Mutating a helical minibinder against a DUF424 family protein

The target was a DUF424 family protein from a Candidatus Woesearchaeota archaeon: MFYYKIHESHAGYLIAACDKSICGKTLKSKGLEFHVNPRFYKDKTASPTQMKKLLQIASSANLIGKDVVQLAVDLGLIDKENVIKIQGIPHAQVVVVQL

The starting design was a minibinder of 71 residues: NKKKKKAYAKLKKKVKKAIKEYASGKKKARAKAVLEEVEAFVEPLLDSDDDDEDMDFIEQEFTSLIIHIAN

Here is the predicted structure of the unmutated complex.
């Protein structure tokens, strides 16, 4: 299960999504801090099936978490080489081409 | 909109510096493409009064980009 928030603009939809278990946490890596900010990531919840549908309409996405990032990799929306880890947690920031 | 504009200018400068320091070839082109997308979402936010949610959006998107470039 995931938290997500849709950020809409004339540029399209940006889907911010995270694994539920890490929402609100501050991750630290190499002297950098990354806060999984609920105001950015948390509005609604989604199942894996719902998240797949959301990611397919996104013009861009900001994803943090093992499961949500893997889901986007499985959909072919991101290249694994562009996934980084912050305190061992996968993170992806993507521009998505719509069909 | 003072705080949003100041944050945007500061963070955009950080991204451009990080691109010069850490990125080359394909990684550089990708970082620039992501920056352009972030700018498209942030720039409309600069035309309204300051708002904590808008500030969080700006901070989150640019922080993600900076960390990706540096890693």

The site lay mostly on the target's strands and their neighboring loops. Binder helix 2 ran from target N82, past Q93 and V95, to the loop around H10. Helix 3 reached from the target's basic K5 and R39, across F40 and N62, to a hydrophobic patch at L32, F34, I84 and I86. All structures and binding effects here are computed and would need testing by experiment. Each variant was built on the baseline, the best design up to that point.

The first variant combined R30N and F41E in helix 2. R30 had rested on target N82 and hydrogen bonded to the Q93 backbone, while F41 had covered target S9 and A11 through L14. The variant scored below the baseline. N30 kept only the N82 contact, and E41 touched L14 and hydrogen bonded to target S60. A carboxylate was probably a poor substitute for a ring spread across the loop, though the lost backbone bond could also have mattered.

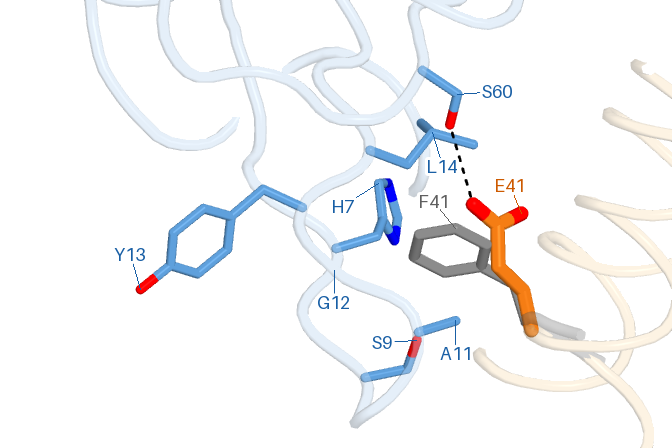
F41E is shown beside target S9, A11, L14 and S60, with the old side chain gray, the new one orange and target residues blue. Only one of the repeated predictions is pictured each time, with dashes for its possible hydrogen bonds; the text goes by what most predictions agree on, which may be fewer bonds.

E37V, F41Y and E61M came next. Besides the loop-covering F41, they replaced E37, which had lain against target S60 and V95, and E61, which had touched target L14 and F40 and hydrogen bonded to N62 and, through its backbone, Q93. Predicted affinity decreased. V37 moved to target Q93 and V94, Y41 bonded to the A11 backbone but covered less of the loop, and M61 packed without hydrogen bonding. Nonpolar contact apparently did not make up for these losses.

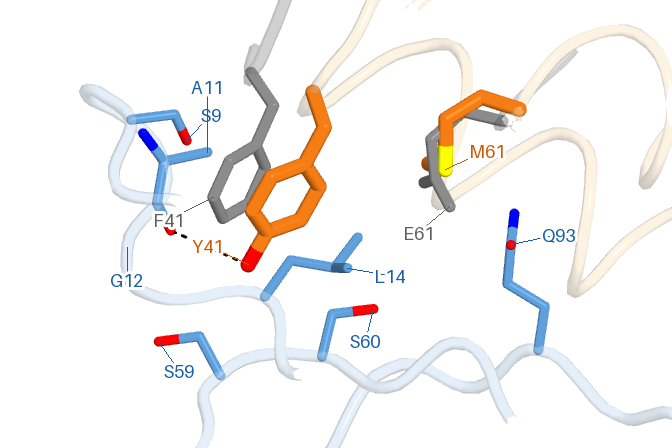
F41Y and E61M are shown with target A11, L14, S60 and Q93.

F41W and E61T again changed the ring on the target loop and the glutamate at target N62. This pair underperformed in silico. W41 reached target S60 but left A11 and G12, and T61 lost L14 and the N62 bond. The indole may have fitted the loop less well, and threonine was probably too short to replace glutamate.

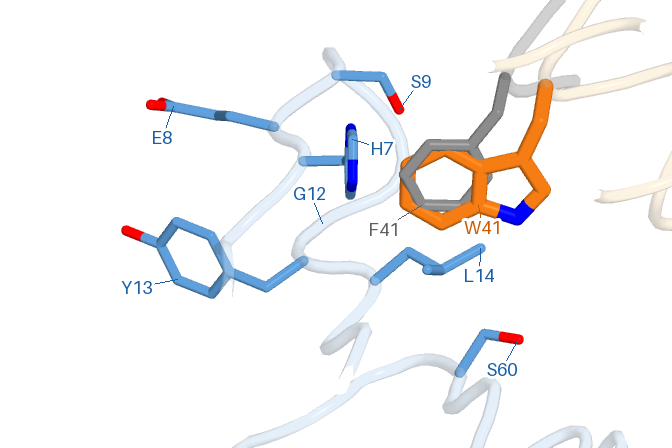
F41W is shown among target S9, G12, Y13, L14 and S60.

F41V was paired with D52M, replacing the same ring and a helix 3 aspartate that had only grazed target R39. The result scored below the baseline. M52 stayed marginal, while V41 merely brushed target S9 and A11, suggesting that a small branched side chain could not span the loop.

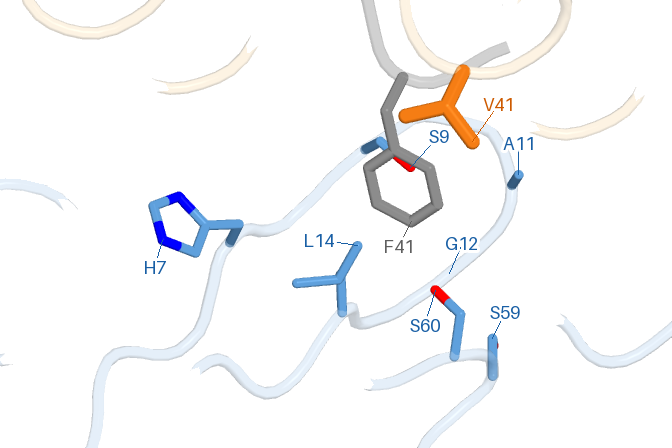
F41V appears near target S9, A11, G12 and L14.

Another variant carried A18L, E36N and I67L. Only I67, in helix 3, had made steady contact, against target L32, F34, I84 and I86. Predicted affinity increased, and all three mutations entered the baseline. L67 kept those partners except I84, and binder H68 gained a hydrogen bond to target H91. L18 and N36 stayed off the interface. Leucine may have suited the patch or the helix better, but its effect was not isolated. In this baseline, binder E37 also hydrogen bonded to target S60, and D52 formed a salt bridge with target R39.

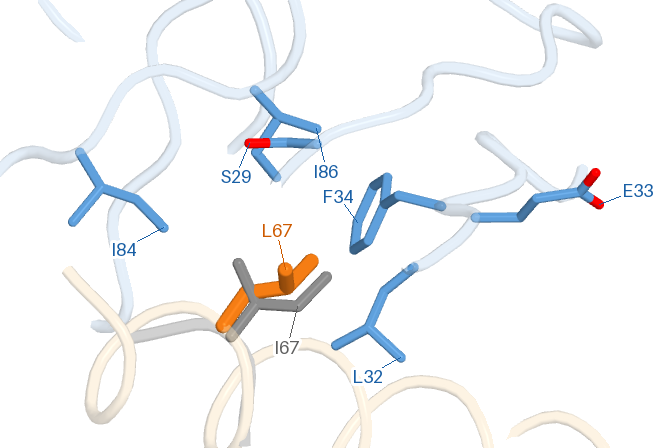
I67L is shown with target L32, F34, I84 and I86.

E61H and H68Y replaced the glutamate bonded to target N62 and the histidine lying on target I84, H91 and A92. The variant scored far below the baseline. H61 touched only target L14, and Y68 turned to bond with target N82. Losing the hydrogen bonds in the middle of the site probably contributed.

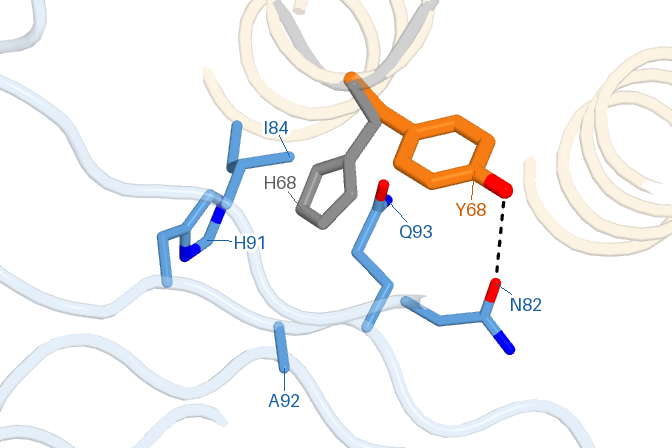
H68Y appears with target N82, I84, H91 and A92.

E37Q, D56Q and S64M each altered a polar contact: E37 with target S60, D56 with target N37 and R39, and S64 with target N62 and H91. Predicted affinity decreased sharply. The binder shifted, drawing F41 off much of the loop. Q37 still bonded to S60, but Q56 lost its partners and M64 moved into the hydrophobic patch. The lost salt bridge and the extra bulk at position 64 were both plausible causes.

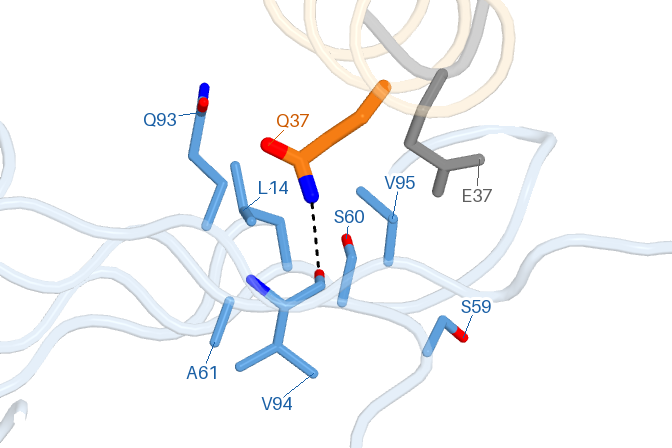
E37Q is shown beside target L14, S60, V94 and V95.

E37H, P44Y and D52N changed residues that had met target S60 and V95, H10, and R39, respectively. The combination underperformed in silico. H37 preserved the S60 bond and Y44 added target S9, but N52 had no steady partner. The added packing may not have repaid the missing salt bridge.

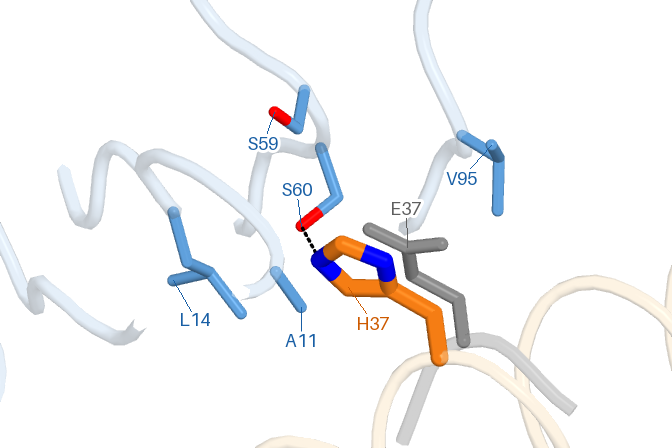
E37H is shown near target S59, S60 and V95.

E37Y and E61D replaced the glutamates bonded to target S60 and N62. Together they scored far below the baseline. Y37 retained only target V95, and the shorter D61 kept its hydrogen bonds but no longer reached target F40. Both losses could have contributed, although the contacts did not fully explain so large a drop.

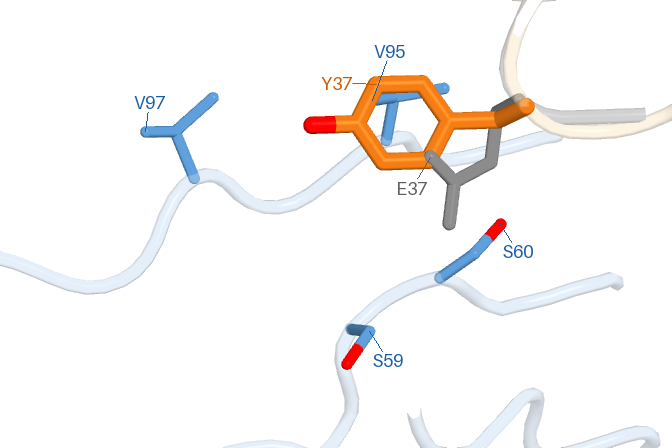
E37Y appears beside target S59, S60, V95 and V97.

F41Q came with T63S, changing the loop-covering ring and a threonine at the fringe of target E33 and F34. Predicted affinity decreased. S63 settled against F34, while Q41 bonded to target S60 and left the loop. As with glutamate at this position, a polar bond seemed a poor trade for broad aromatic packing.

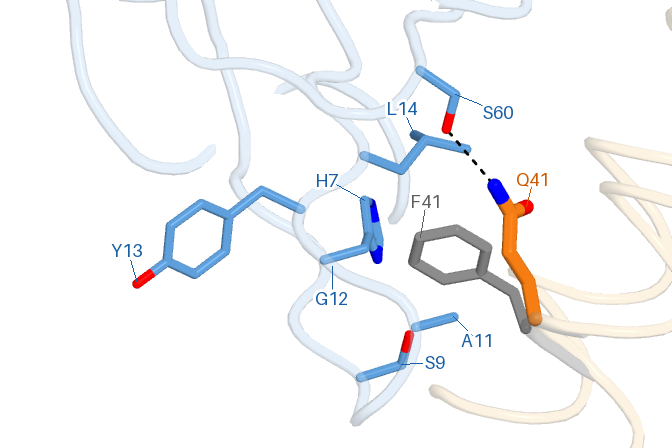
F41Q is shown with target S9, A11, L14 and S60.

E53K and D56E altered the acidic start of helix 3, where E53 had paired with target K5 and D56 with target N37 and R39. The variant scored below the baseline. K53 made no steady contact, as might be expected near another lysine. E56 kept the R39 salt bridge but lost N37, and binder D52 let go of R39. Poorer charge pairing was the likely cost.

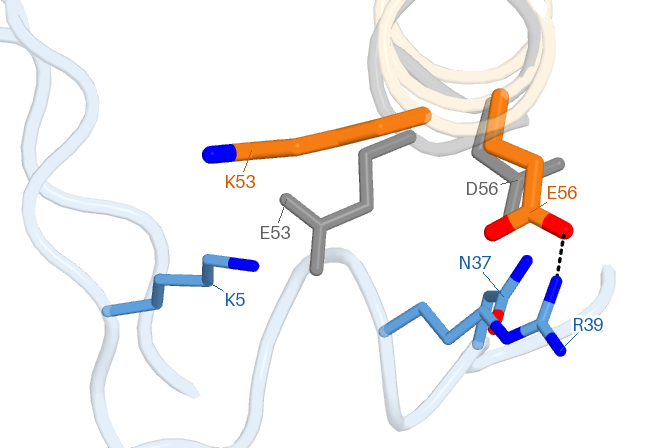
D56E and E53K are shown with target K5, N37 and R39.

R30A, F57Q and L65D spanned both contacting helices. R30 had met target N82 and Q93, F57 had nestled among target H7, L14 and F40, and L65 had brushed Q93. This variant underperformed by a wide margin in silico. Its placement on the target was too uncertain to read contacts from. Replacing hydrophobic side chains with polar ones may have harmed the interface or the binder's own fold.

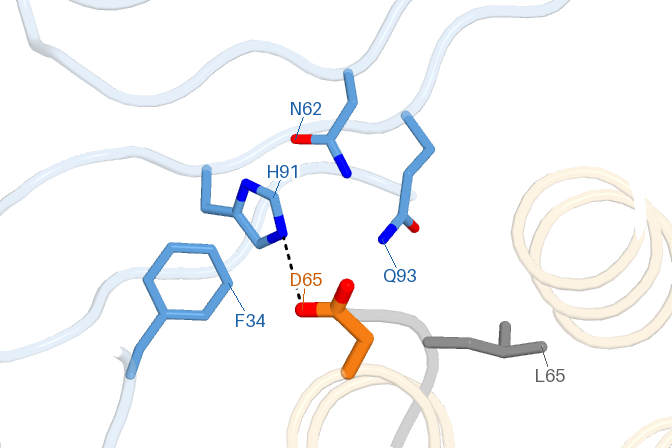
L65D is shown with target F34, N62, H91 and Q93.

Q60M and L67F followed. Q60 had bonded to the target H35 backbone and leaned on F40 and Y41, while L67 had occupied the hydrophobic patch. Predicted affinity was essentially unchanged, and neither mutation was kept. M60 exchanged the hydrogen bond for packing on target F34 and N37, and F67 added target E33. Either both positions tolerated the changes or their effects cancelled.

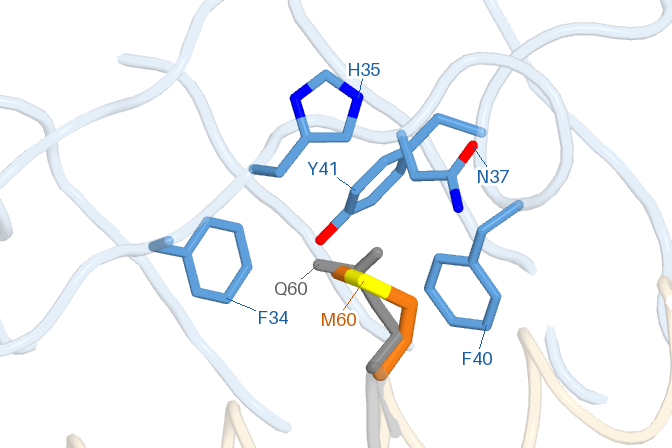
Q60M appears among target F34, H35, N37, F40 and Y41.

R30Q, F57W and E61F replaced the arginine bonded to target Q93 and the phenylalanine and glutamate that shared target F40. The variant scored far below the baseline. Q30 nearly lost contact, W57 gave up target L14, and F61 packed on L14 and F40 without bonding to N62 or Q93. More aromatic bulk apparently could not replace the polar contacts.

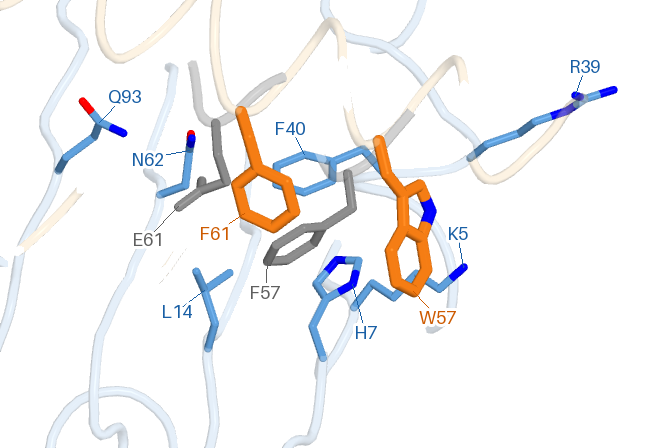
F57W and E61F are shown near target H7, L14, F40 and N62.

K16E and H68Q changed a helix 1 lysine with no steady target contact and the histidine on target I84, H91 and A92. Predicted affinity decreased. E16 remained off the interface, and Q68 kept only I84. The cost could have come from position 68 or from the charge reversal in helix 1, and the contacts did not settle which.

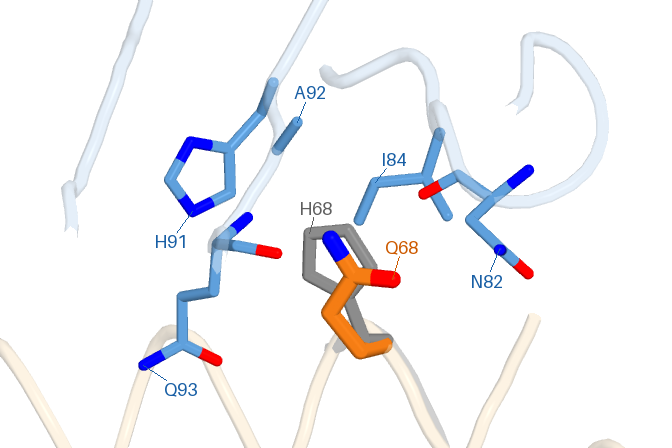
H68Q is shown beside target I84, H91 and A92.

H68E and A70L changed that same histidine and an alanine that had skimmed target K30. The pair outperformed the baseline in silico and was carried forward. L70 packed against K30, binder L67 added target S29, and binder S64 packed on target H91. Like Q68, E68 kept only I84, so the histidine's bond to H91 appeared dispensable. The larger nonpolar side chain at 70 or the negative charge at 68 may have helped, but neither was tested alone.

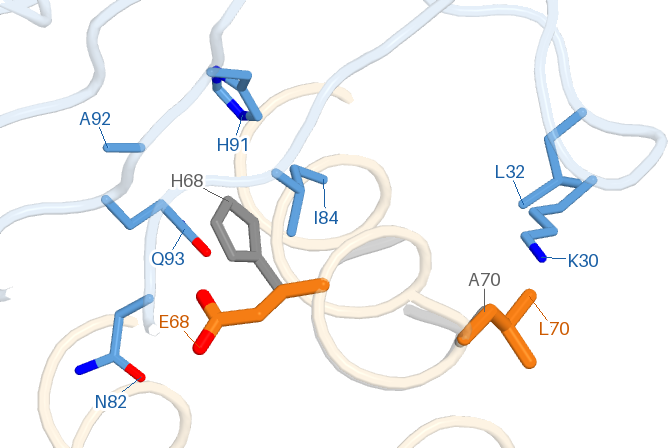
H68E and A70L are shown with target K30, L32, I84 and H91.

R30I, D56N and E61K changed charged residues that had bonded to target Q93, to N37 and R39, and to N62, respectively. Predicted affinity decreased steeply, and no reliable binding arrangement emerged. Neutralizing the partner of R39 and reversing the charge at 61 were plausible causes, though there were no trustworthy contacts to check.

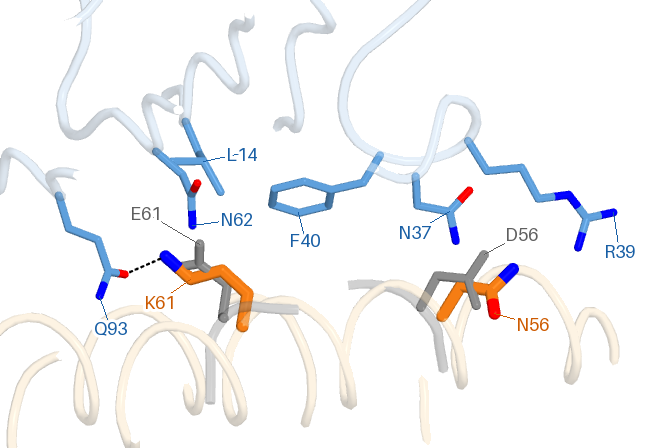
E61K and D56N appear with target N37, R39, F40 and N62.

P44I, D52S and E68L replaced the partners of target H10, R39 and I84. This variant scored far below the baseline. I44 added target S9, S52 held R39 by hydrogen bonding in place of a salt bridge, and L68 made only glancing contact. Binder F41 slid from target A11 and G12 toward H7 and E8. That slide and the loss of acidic groups may both have counted.

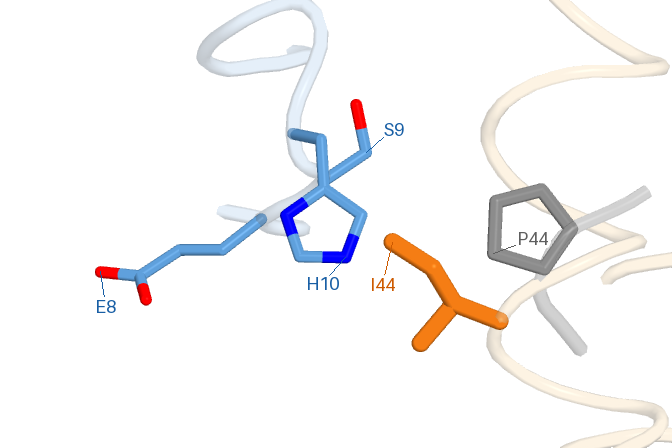
P44I is shown beside target E8, S9 and H10.

R30F and E53D changed the arginine at target N82 and Q93 and the glutamate paired with target K5. The variant underperformed in silico. F30 packed on the same residues without the backbone bond, while D53 switched to target R39 and binder D52 lost its salt bridge there. Aspartate was perhaps too short to reach K5.

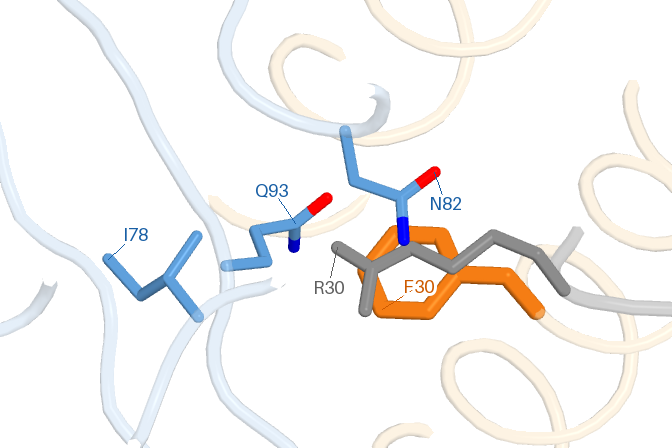
R30F appears near target I78, N82 and Q93.

The best design overall carried A18L, E36N, I67L, H68E and A70L, and it scored above the starting design with a confidently predicted interface. Its sequence was: NKKKKKAYAKLKKKVKKLIKEYASGKKKARAKAVLNEVEAFVEPLLDSDDDDEDMDFIEQEFTSLILEILN

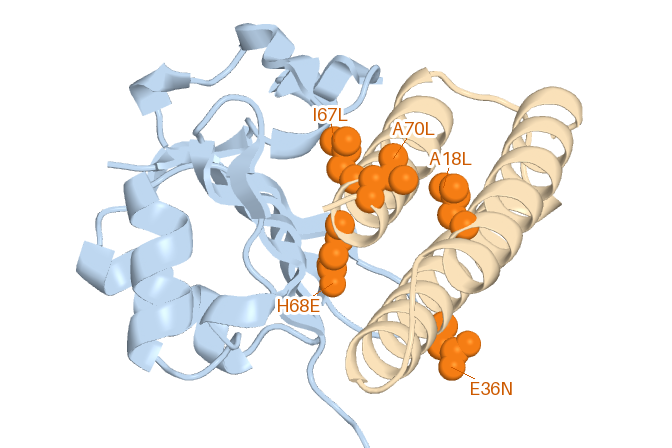
The final complex is shown with the target pale blue, the binder pale orange and the side chains that differ from the start as orange spheres.

The predictions favored a binder that mixed close packing with well-placed polar groups, although mutations always came in combination, so each preference is an inference. On helix 2, they favored phenylalanine at 41 across the target's S9 to L14 stretch, glutamate at 37 beside target S60 and V95, and arginine at 30 reaching the target Q93 backbone. On helix 3, they favored acidic D52, E53 and D56 facing target K5 and R39, F57 against target L14 and F40, and a small polar S64 at target N62 and H91. Glutamate at 61 both reached target F40 and bonded to N62, and every variant that replaced it, or F41, scored lower.

The clearest room for change was near the binder's C-terminus, where the best-scoring combination had leucine at 67 in the hydrophobic patch, glutamate at 68 beside target I84, and leucine at 70 against target K30. Position 60 packed on target F40 and Y41 as either glutamine or methionine. The predictions argued against shrinking, enlarging or adding polarity to the ring at 41, removing negative charge from the start of helix 3, and trading the hydrogen bonds at 30, 61 and 64 for hydrophobic bulk.